The starting design was an antibody Fv directed at a bacterial histidine triad nucleotide-binding protein. Numbering runs sequentially along each chain.

Target: MSEKDCIFCKIIAGEFNTEFIVDEPEYVAFHDINPKAPVHALVVPKEHFASLNEINDPMLMGKLLEGVKKTAQKLGVGENFRTVVNTGKGAGQVVFHAHFHVLGGKVLP

Starting design: VH: EVQLQQSGAELARPGASVKLSCKASGYTFTNYLMQWVKQRPGQGLEWIGAIYPGSGSTRYIQNFKGKATLTADKSSSTAYMQLSSLASEDSAVYYCARLNLDDFGDVRLYWGQGTSVTVSS VL: DIVMTQSPASLSMAIGEKVTIRCITSTDKYSYINWYQQKPGEPPKLLISELPGRAPGVPSRFSSSGYGTDFVFTIENMLSEDVADYYCLQIREIVSTFGGGTKLEIK

Computed backbone of the complex, before any changes:
Amino acid sequence: MSEKDCIFCKIIAGEFNTEFIVDEPEYVAFHDINPKAPVHALVVPKEHFASLNEINDPMLMGKLLEGVKKTAQKLGVGENFRTVVNTGKGAGQVVFHAHFHVLGGKVLP
Amino acid sequence: EVQLQQSGAELARPGASVKLSCKASGYTFTNYLMQWVKQRPGQGLEWIGAIYPGSGSTRYIQNFKGKATLTADKSSSTAYMQLSSLASEDSAVYYCARLNLDDFGDVRLYWGQGTSVTVSS
Amino acid sequence: DIVMTQSPASLSMAIGEKVTIRCITSTDKYSYINWYQQKPGEPPKLLISELPGRAPGVPSRFSSSGYGTDFVFTIENMLSEDVADYYCLQIREIVSTFGGGTKLEIK
């Protein structure tokens, strides 16, 4: 389910000509355009969920975390990476489509 | 170092069209939404619409459908807005603004310097 | 339709006085508030973003408070350089909605 004004739904639909690191039936992975580490990617469900709290299917949650690991391995940080999920405005979520940050390529603070 | 360089002032007659440009530098043009904003003399700011530069897809507020046409040229990193059927109420400064949505940074707009459009008979 | 109600529309203050500008929005869903200053002939300049806060280089006399749909922008100890128009802005995904603005003048 997509939202007409959701940036990530538009990325998944090809509106930004984004090159995907991983493209699976349930999710995509792509580089964050504002990287905070030498490796900074996003793992994003293709279905629109406003936040982690709206994902109710444990199987999808598992596939998303497998996607995080696959993405980290493809980007050469499979041995050392951080995963961040910002849930809600109060936690710093600014795009309201659930997404998992993958950060690596240096010692993280 | 985000820079948005807008085209020069336009003087036009009623009924004509003008095409304004906004050249982007300091970032990857196709990665960010470009918005357009109108400001009539001595008045407030009014959102016109936005363009997805990668696909050329657009979103307009109702009042500007048929008035404004947004396009983008990926090869020159330039966004355009054409204003058609100009009337006195179209006399304004027009800004392009790049949307920034960053979980670890900020939520804001980066503004061009504005282009003045004057419609006179 | 999203509505941003900014008040007052104009304000005359003496140097050293406290300036208060209020902005009320019809929804807080999926949105962030910015405060911009605009001087004649210039584009708007960001003063405060709800995330992460005061922009780099902006003096601490500028602040914002509030939550949900009701926000207050404050200038402590007004200076002559603060004469400008002020706007609140709601960024809601790809759409931006502006308050009507506040013209700030020296009394």

All structures and binding effects described here were computed, not measured.

Heavy CDR-H3 reached toward target H99 and H101, while CDR-H1 rested on target I33 and CDR-H2 lay along target K10, E15 and F16. The light chain covered target K89, V94 and F96, with CDR-L3 beside target D5 and I7.

## Trial 1: heavy S55I+R59N

In CDR-H2, heavy S55 hydrogen-bonded to target E15, and heavy R59 formed a salt bridge with target D5. The main finding was that S55I+R59N weakened the predicted interaction. Isoleucine rested against target G14 and E15 without hydrogen bonds, and asparagine scarcely reached D5. Either lost polar pairing could have been responsible.

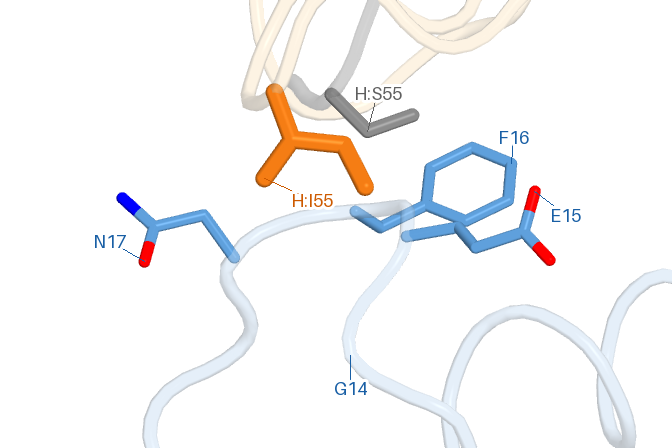
Heavy S55I is shown near target E15 and F16, with the old side chain gray, the new one orange and target residues blue. These views use one predicted model apiece and draw its polar contacts as dashes; only those that persist from model to model count as bonds in the text.

## Trial 2: heavy T30A+L33F+D103P+F104L

Heavy T30 and L33 grazed target F16. Heavy D103 hydrogen-bonded to target N86, V94, H99 and H101, and heavy F104 lay against target K36, H40, V84 and H101. This set was predicted to fall far short of the parent, the best design so far. No reliable pose emerged. Proline may have distorted CDR-H3, but its effect was not isolated.

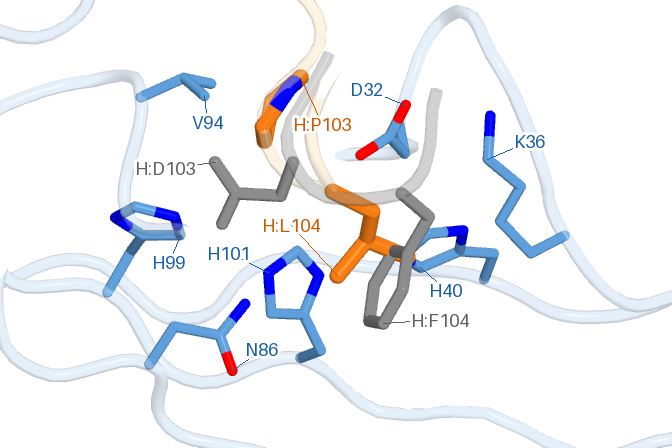
Heavy D103P+F104L is shown with target K36, N86, H99 and H101.

## Trial 3: heavy N31I + light Y32W

Heavy N31 touched target I33. Light Y32, in CDR-L1, contacted target K89, V94 and F96 and hydrogen-bonded to the target Q93 backbone. Taken together, the edits tended to leave predicted binding alone. Isoleucine kept the I33 contact, while tryptophan retained K89 and V94 but lost F96 and Q93. Extra hydrophobic bulk brought no evident benefit.

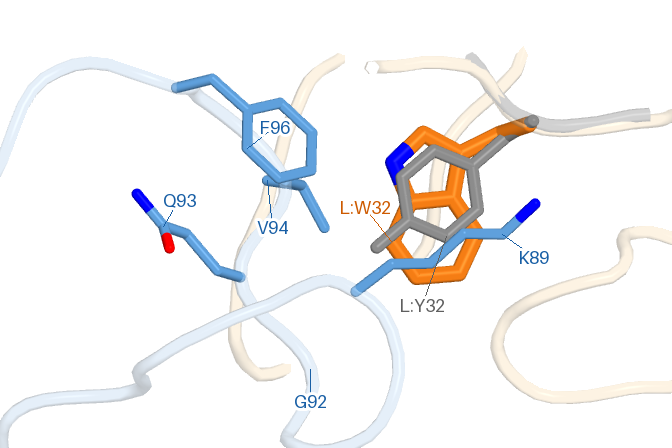
Light Y32W is shown with target K89, Q93, V94 and F96.

## Trial 4: heavy Y32D+F104L

Heavy Y32 lay on target I33 and hydrogen-bonded to target N34, while heavy F104 sat between target K36 and H101. The change hurt predicted binding. Aspartate hardly met I33, a hydrophobic partner ill suited to a charge. Leucine reached target L103 but gave up target H40 and V84, and heavy D103 lost its bond to target N86.

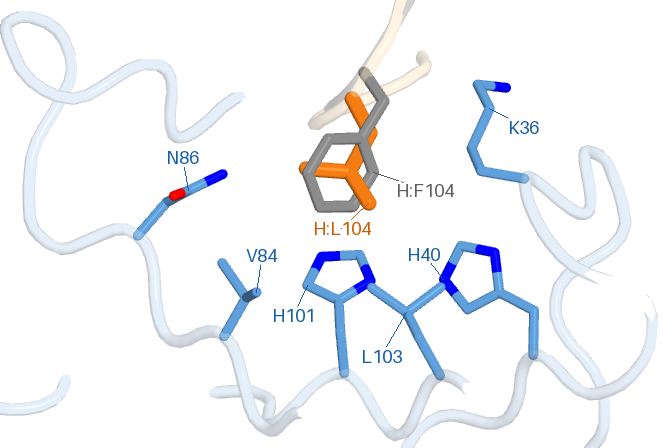
Heavy F104L is shown with target K36, H40, V84, H101 and L103.

## Trial 5: heavy L101Y + light E50Y

Heavy L101 touched target V95, and light E50, in CDR-L2, formed a salt bridge with target K89. The computed verdict was a severely impaired binder. The complex could not be placed with confidence, so crowding and loss of the charge pair remained only possible causes.

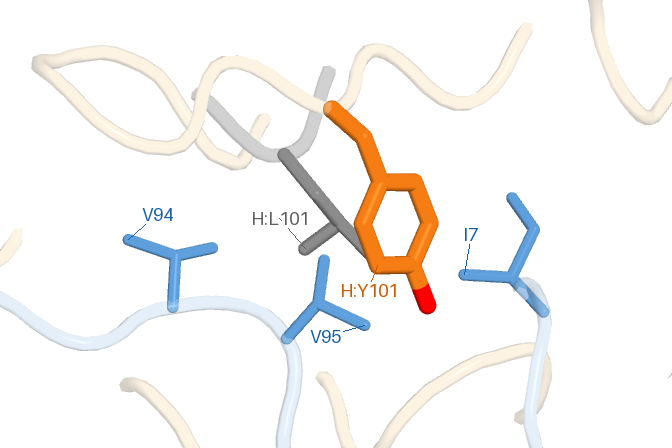
Heavy L101Y is shown with target I7, V94 and V95.

## Trial 6: heavy Y32F + light S31R+Y32F+V95I

Heavy Y32 and light Y32 hydrogen-bonded to target N34 and Q93, respectively. The light S31 backbone bonded to target K89, and light V95 brushed target D5. Against the parent, the predicted outcome was a wash. Both phenylalanines kept their packing without the hydrogen bonds, and isoleucine remained peripheral. Arginine preserved the backbone bond but put a positive charge beside K89, possibly offsetting a benefit elsewhere.

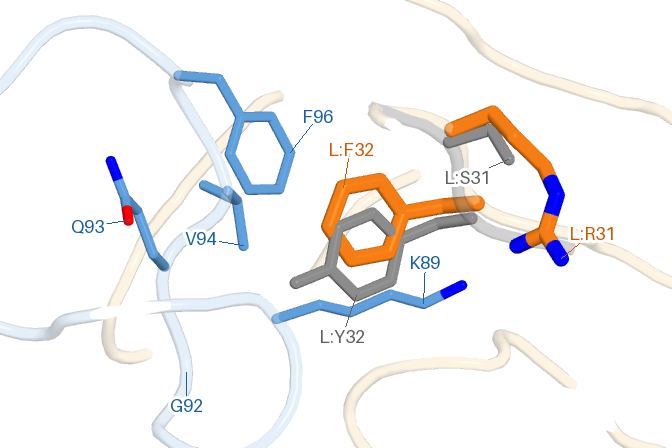
Light S31R+Y32F is shown with target K89, V94 and F96.

## Trial 7: heavy N100Q+D102S+V107L + light V95P

Heavy N100 skirted target N34, heavy D102 paired with target K36, heavy V107 touched target V94, and light V95 lay near target D5. The notable result was a much weaker predicted interaction. With no dependable pose, contacts could not explain the loss.

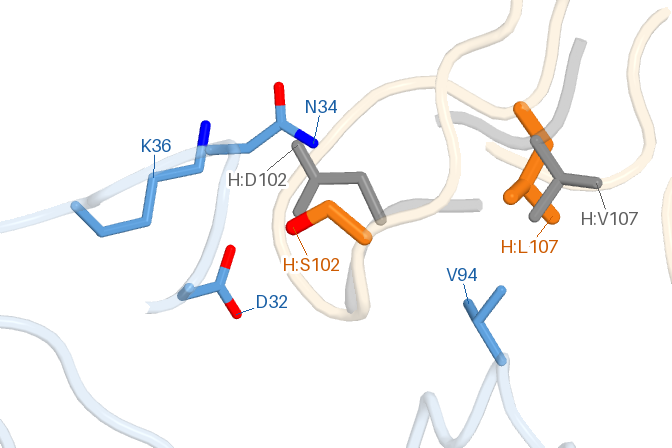
Heavy D102S+V107L is shown with target D32, N34, K36 and V94.

## Trial 8: light Y32F

The light Y32 ring sat against target K89, V94 and F96, with a hydrogen bond to the target Q93 backbone. This single edit was predicted to outperform the parent and was carried forward. Phenylalanine kept the packing and dropped the bond. The largely nonpolar patch may have repaid burial of a hydroxyl poorly, which would also suggest that the other edits in trial 6 masked a gain.

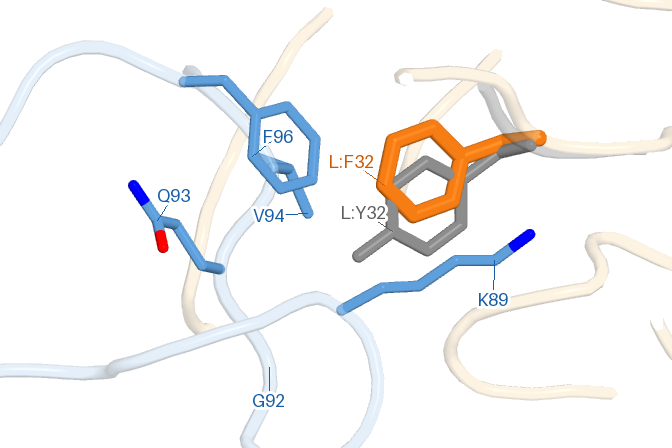
Light Y32F is shown with target K89, Q93, V94 and F96.

## Trial 9: heavy D103G

Heavy D103 hydrogen-bonded to target N86, H99, H101 and the V94 backbone. Replacing it with glycine tended to worsen modelled binding. Glycine only skimmed target G92 and V94, and heavy L101 lost target V95. In this parent, the polar network was apparently removed without adequate replacement.

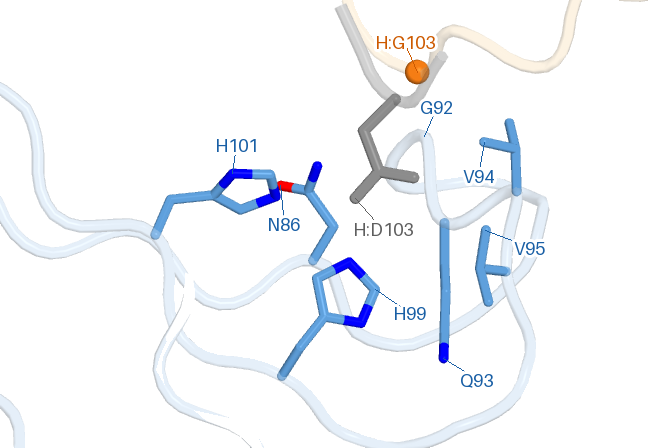
Heavy D103G is shown with target N86, V94, H99 and H101.

## Trial 10: heavy Y52F + light I94K

Heavy Y52 contacted target K10, E15 and F16, and light I94 contacted target D5 and I7. The change greatly hurt predicted binding. Phenylalanine touched I7 and F16, while lysine lost I7 and formed no salt bridge with D5. Heavy S55 and S57 also lost hydrogen bonds to E15, suggesting that CDR-H2 had slipped.

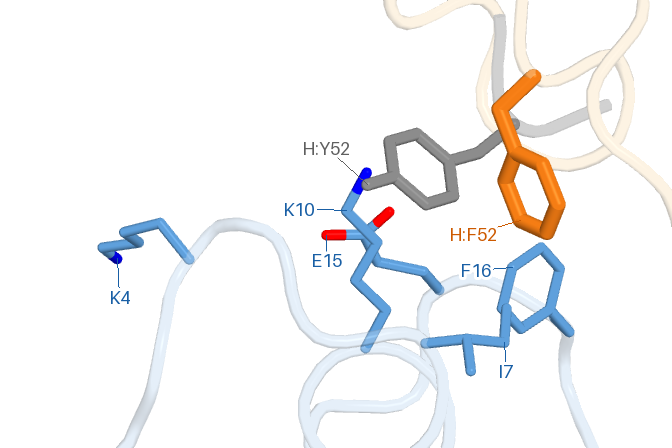
Heavy Y52F is shown with target I7, K10, E15 and F16.

## Trial 11: heavy N31Q+Y52M+D102S+D103G

Heavy N31 touched target I33, and heavy Y52 covered target K10, E15 and F16. Heavy D102 paired with target K36, and heavy D103 bonded to target N86, H99 and H101. The computed verdict was a greatly improved binder, which became the parent.

Glutamine and methionine kept their predecessors' partners, and heavy L33 and P53 gained contact with F16. Serine hydrogen-bonded to target D32 and N34, and the glycine backbone also bonded to D32. Removing both negative charges plausibly let CDR-H3 settle beside this acidic residue. No edit could be credited individually, and the contrast with trial 9 showed that the effect of D103G depended on context.

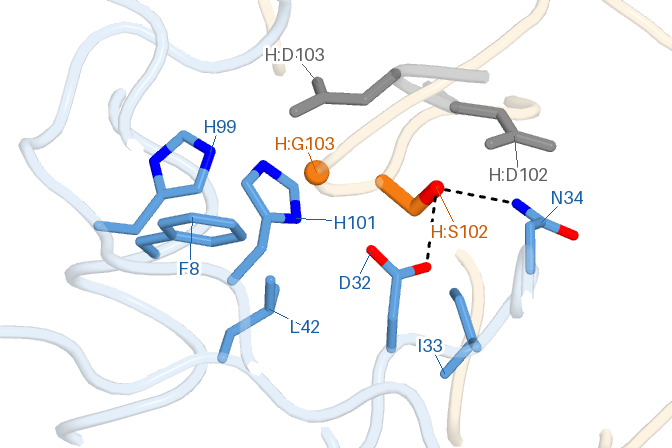
Heavy D102S+D103G is shown with target D32, I33 and N34, with the old binder laid onto the new pose.

## Trial 12: heavy F104G + light F32M

Heavy F104 now touched only target K36, while light F32 covered target K89, V94 and F96. Relative to the parent, the predicted outcome was a gain, and both edits were kept. The glycine backbone hydrogen-bonded to target D32 and K36. Methionine retained the ring's partners, and light L51 gained contact with target G92 and V94. Shedding an underused ring may have freed the heavy loop, although methionine could also have contributed.

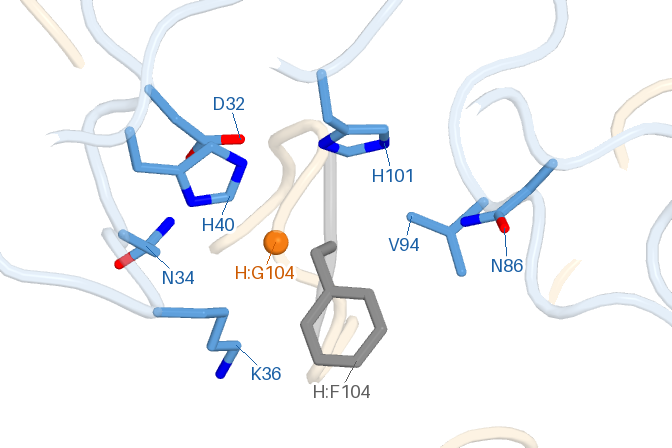
Heavy F104G is shown with target D32, N34 and K36.

## Trial 13: heavy R59Q+L101F+S102D + light Y30V

Heavy R59 paired with target D5, heavy L101 touched target I7, V94 and V95, and heavy S102 bonded to target D32 and N34. Light Y30 contacted target E3, H48 and F96. The key result was a sharply weaker predicted interaction. Aspartate placed a negative charge beside D32, probably causing repulsion. Glutamine reduced the salt bridge to a hydrogen bond, phenylalanine lost V94, and valine lost E3 and H48, so the cost may have been shared.

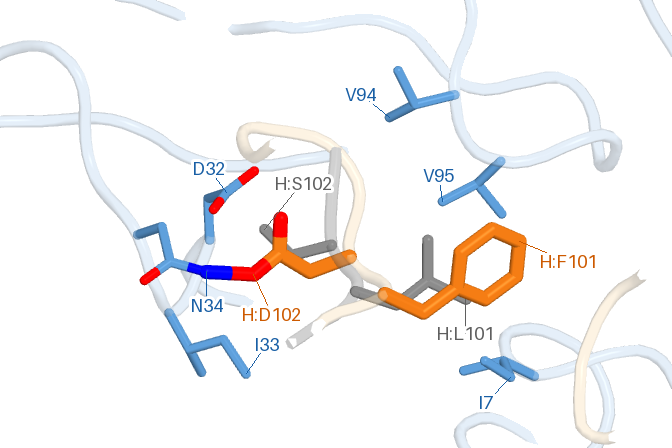
Heavy L101F+S102D is shown with target I7, D32, N34 and V95.

## Trial 14: heavy N100K

Heavy N100 made only marginal contact with target N34. The variant roughly matched the parent in predicted binding and was not retained. Lysine and the heavy G105 backbone gained hydrogen bonds to N34, but heavy S102 lost its own, suggesting an even exchange.

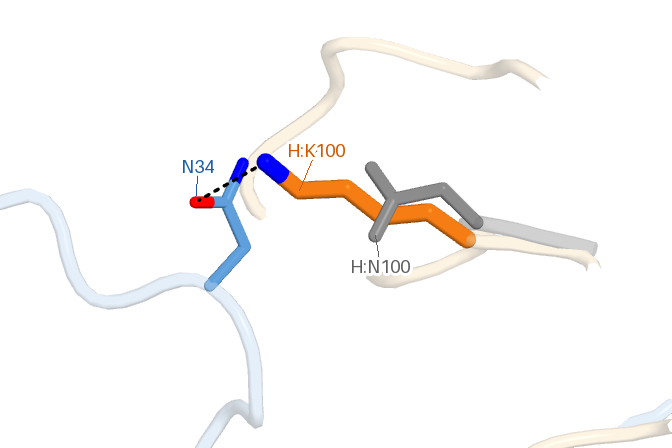
Heavy N100K is shown with target N34.

## Trial 15: heavy G103M + light S31G

Heavy G103 and light S31 bonded through their backbones to target D32 and K89, respectively. The pair tended to worsen predicted binding. The K89 bond survived. Methionine reached target F8 and H101, but both it and heavy S102 lacked the bonds to D32, so its bulk probably displaced the loop.

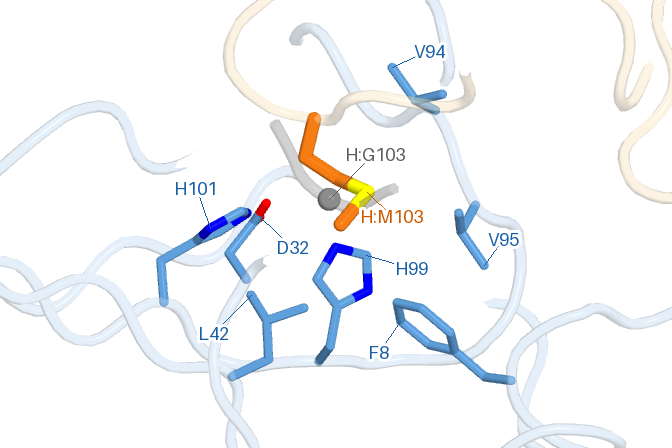
Heavy G103M is shown with target F8, D32 and H101.

## Trial 16: heavy G54S

Heavy G54 shared a backbone hydrogen bond with target E15. The change hurt modelled binding. Serine touched target F16, but the bond disappeared and heavy L33 and P53 lost F16. This CDR-H2 turn appeared to depend on glycine's small size or backbone freedom.

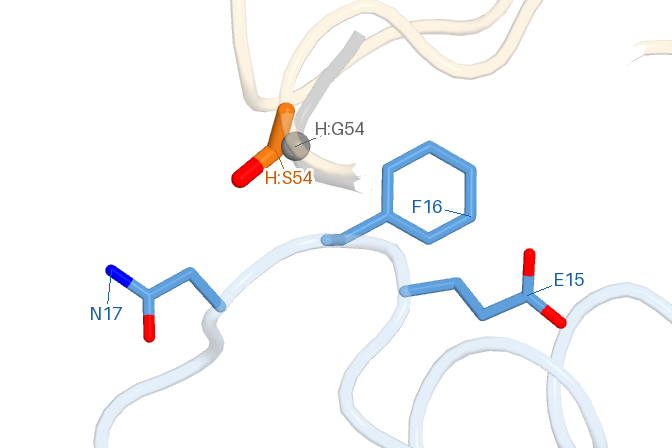
Heavy G54S is shown with target E15, F16 and N17.

## The final design and the target's preferences

The best design came from trial 12 and carried heavy N31Q+Y52M+D102S+D103G+F104G + light Y32M. Its interface was confidently modelled, and its predicted binding was far better than at the start.

Final design: VH: EVQLQQSGAELARPGASVKLSCKASGYTFTQYLMQWVKQRPGQGLEWIGAIMPGSGSTRYIQNFKGKATLTADKSSSTAYMQLSSLASEDSAVYYCARLNLSGGGDVRLYWGQGTSVTVSS VL: DIVMTQSPASLSMAIGEKVTIRCITSTDKYSMINWYQQKPGEPPKLLISELPGRAPGVPSRFSSSGYGTDFVFTIENMLSEDVADYYCLQIREIVSTFGGGTKLEIK

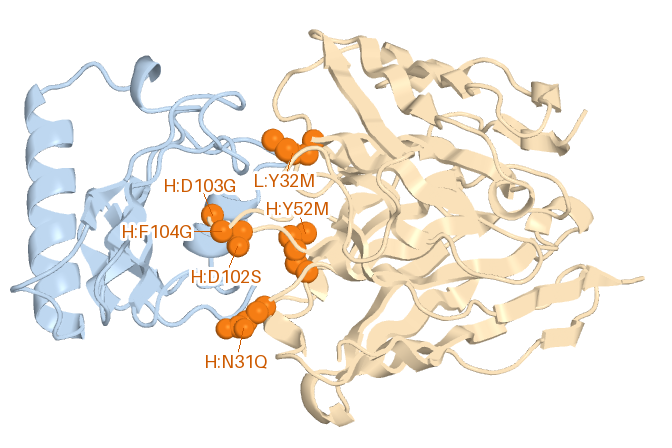
The final complex is shown with the target pale blue, the binder pale orange and side chains that differ from the start as orange spheres.

The predictions favored small, uncharged residues at heavy 102 to 104, bonding to target D32, N34 and K36, when introduced alongside other edits. At light 32 they favored phenylalanine or methionine against target K89, V94 and F96. Around target E15 and F16, the preferred arrangement was methionine at heavy 52, glycine at heavy 54 and serines at heavy 55 and 57.

Designs with better predicted binding also kept heavy Y32 on target I33, aliphatic heavy L101 and light I94 near target I7, and the salt bridges from heavy R59 to target D5 and light E50 to target K89. These positions were tested only in combinations. The predictions argued against a side chain at heavy 54 and, less directly, against negative charge beside target D32, bulk at heavy 101 or 103, and proline in CDR-H3 or CDR-L3.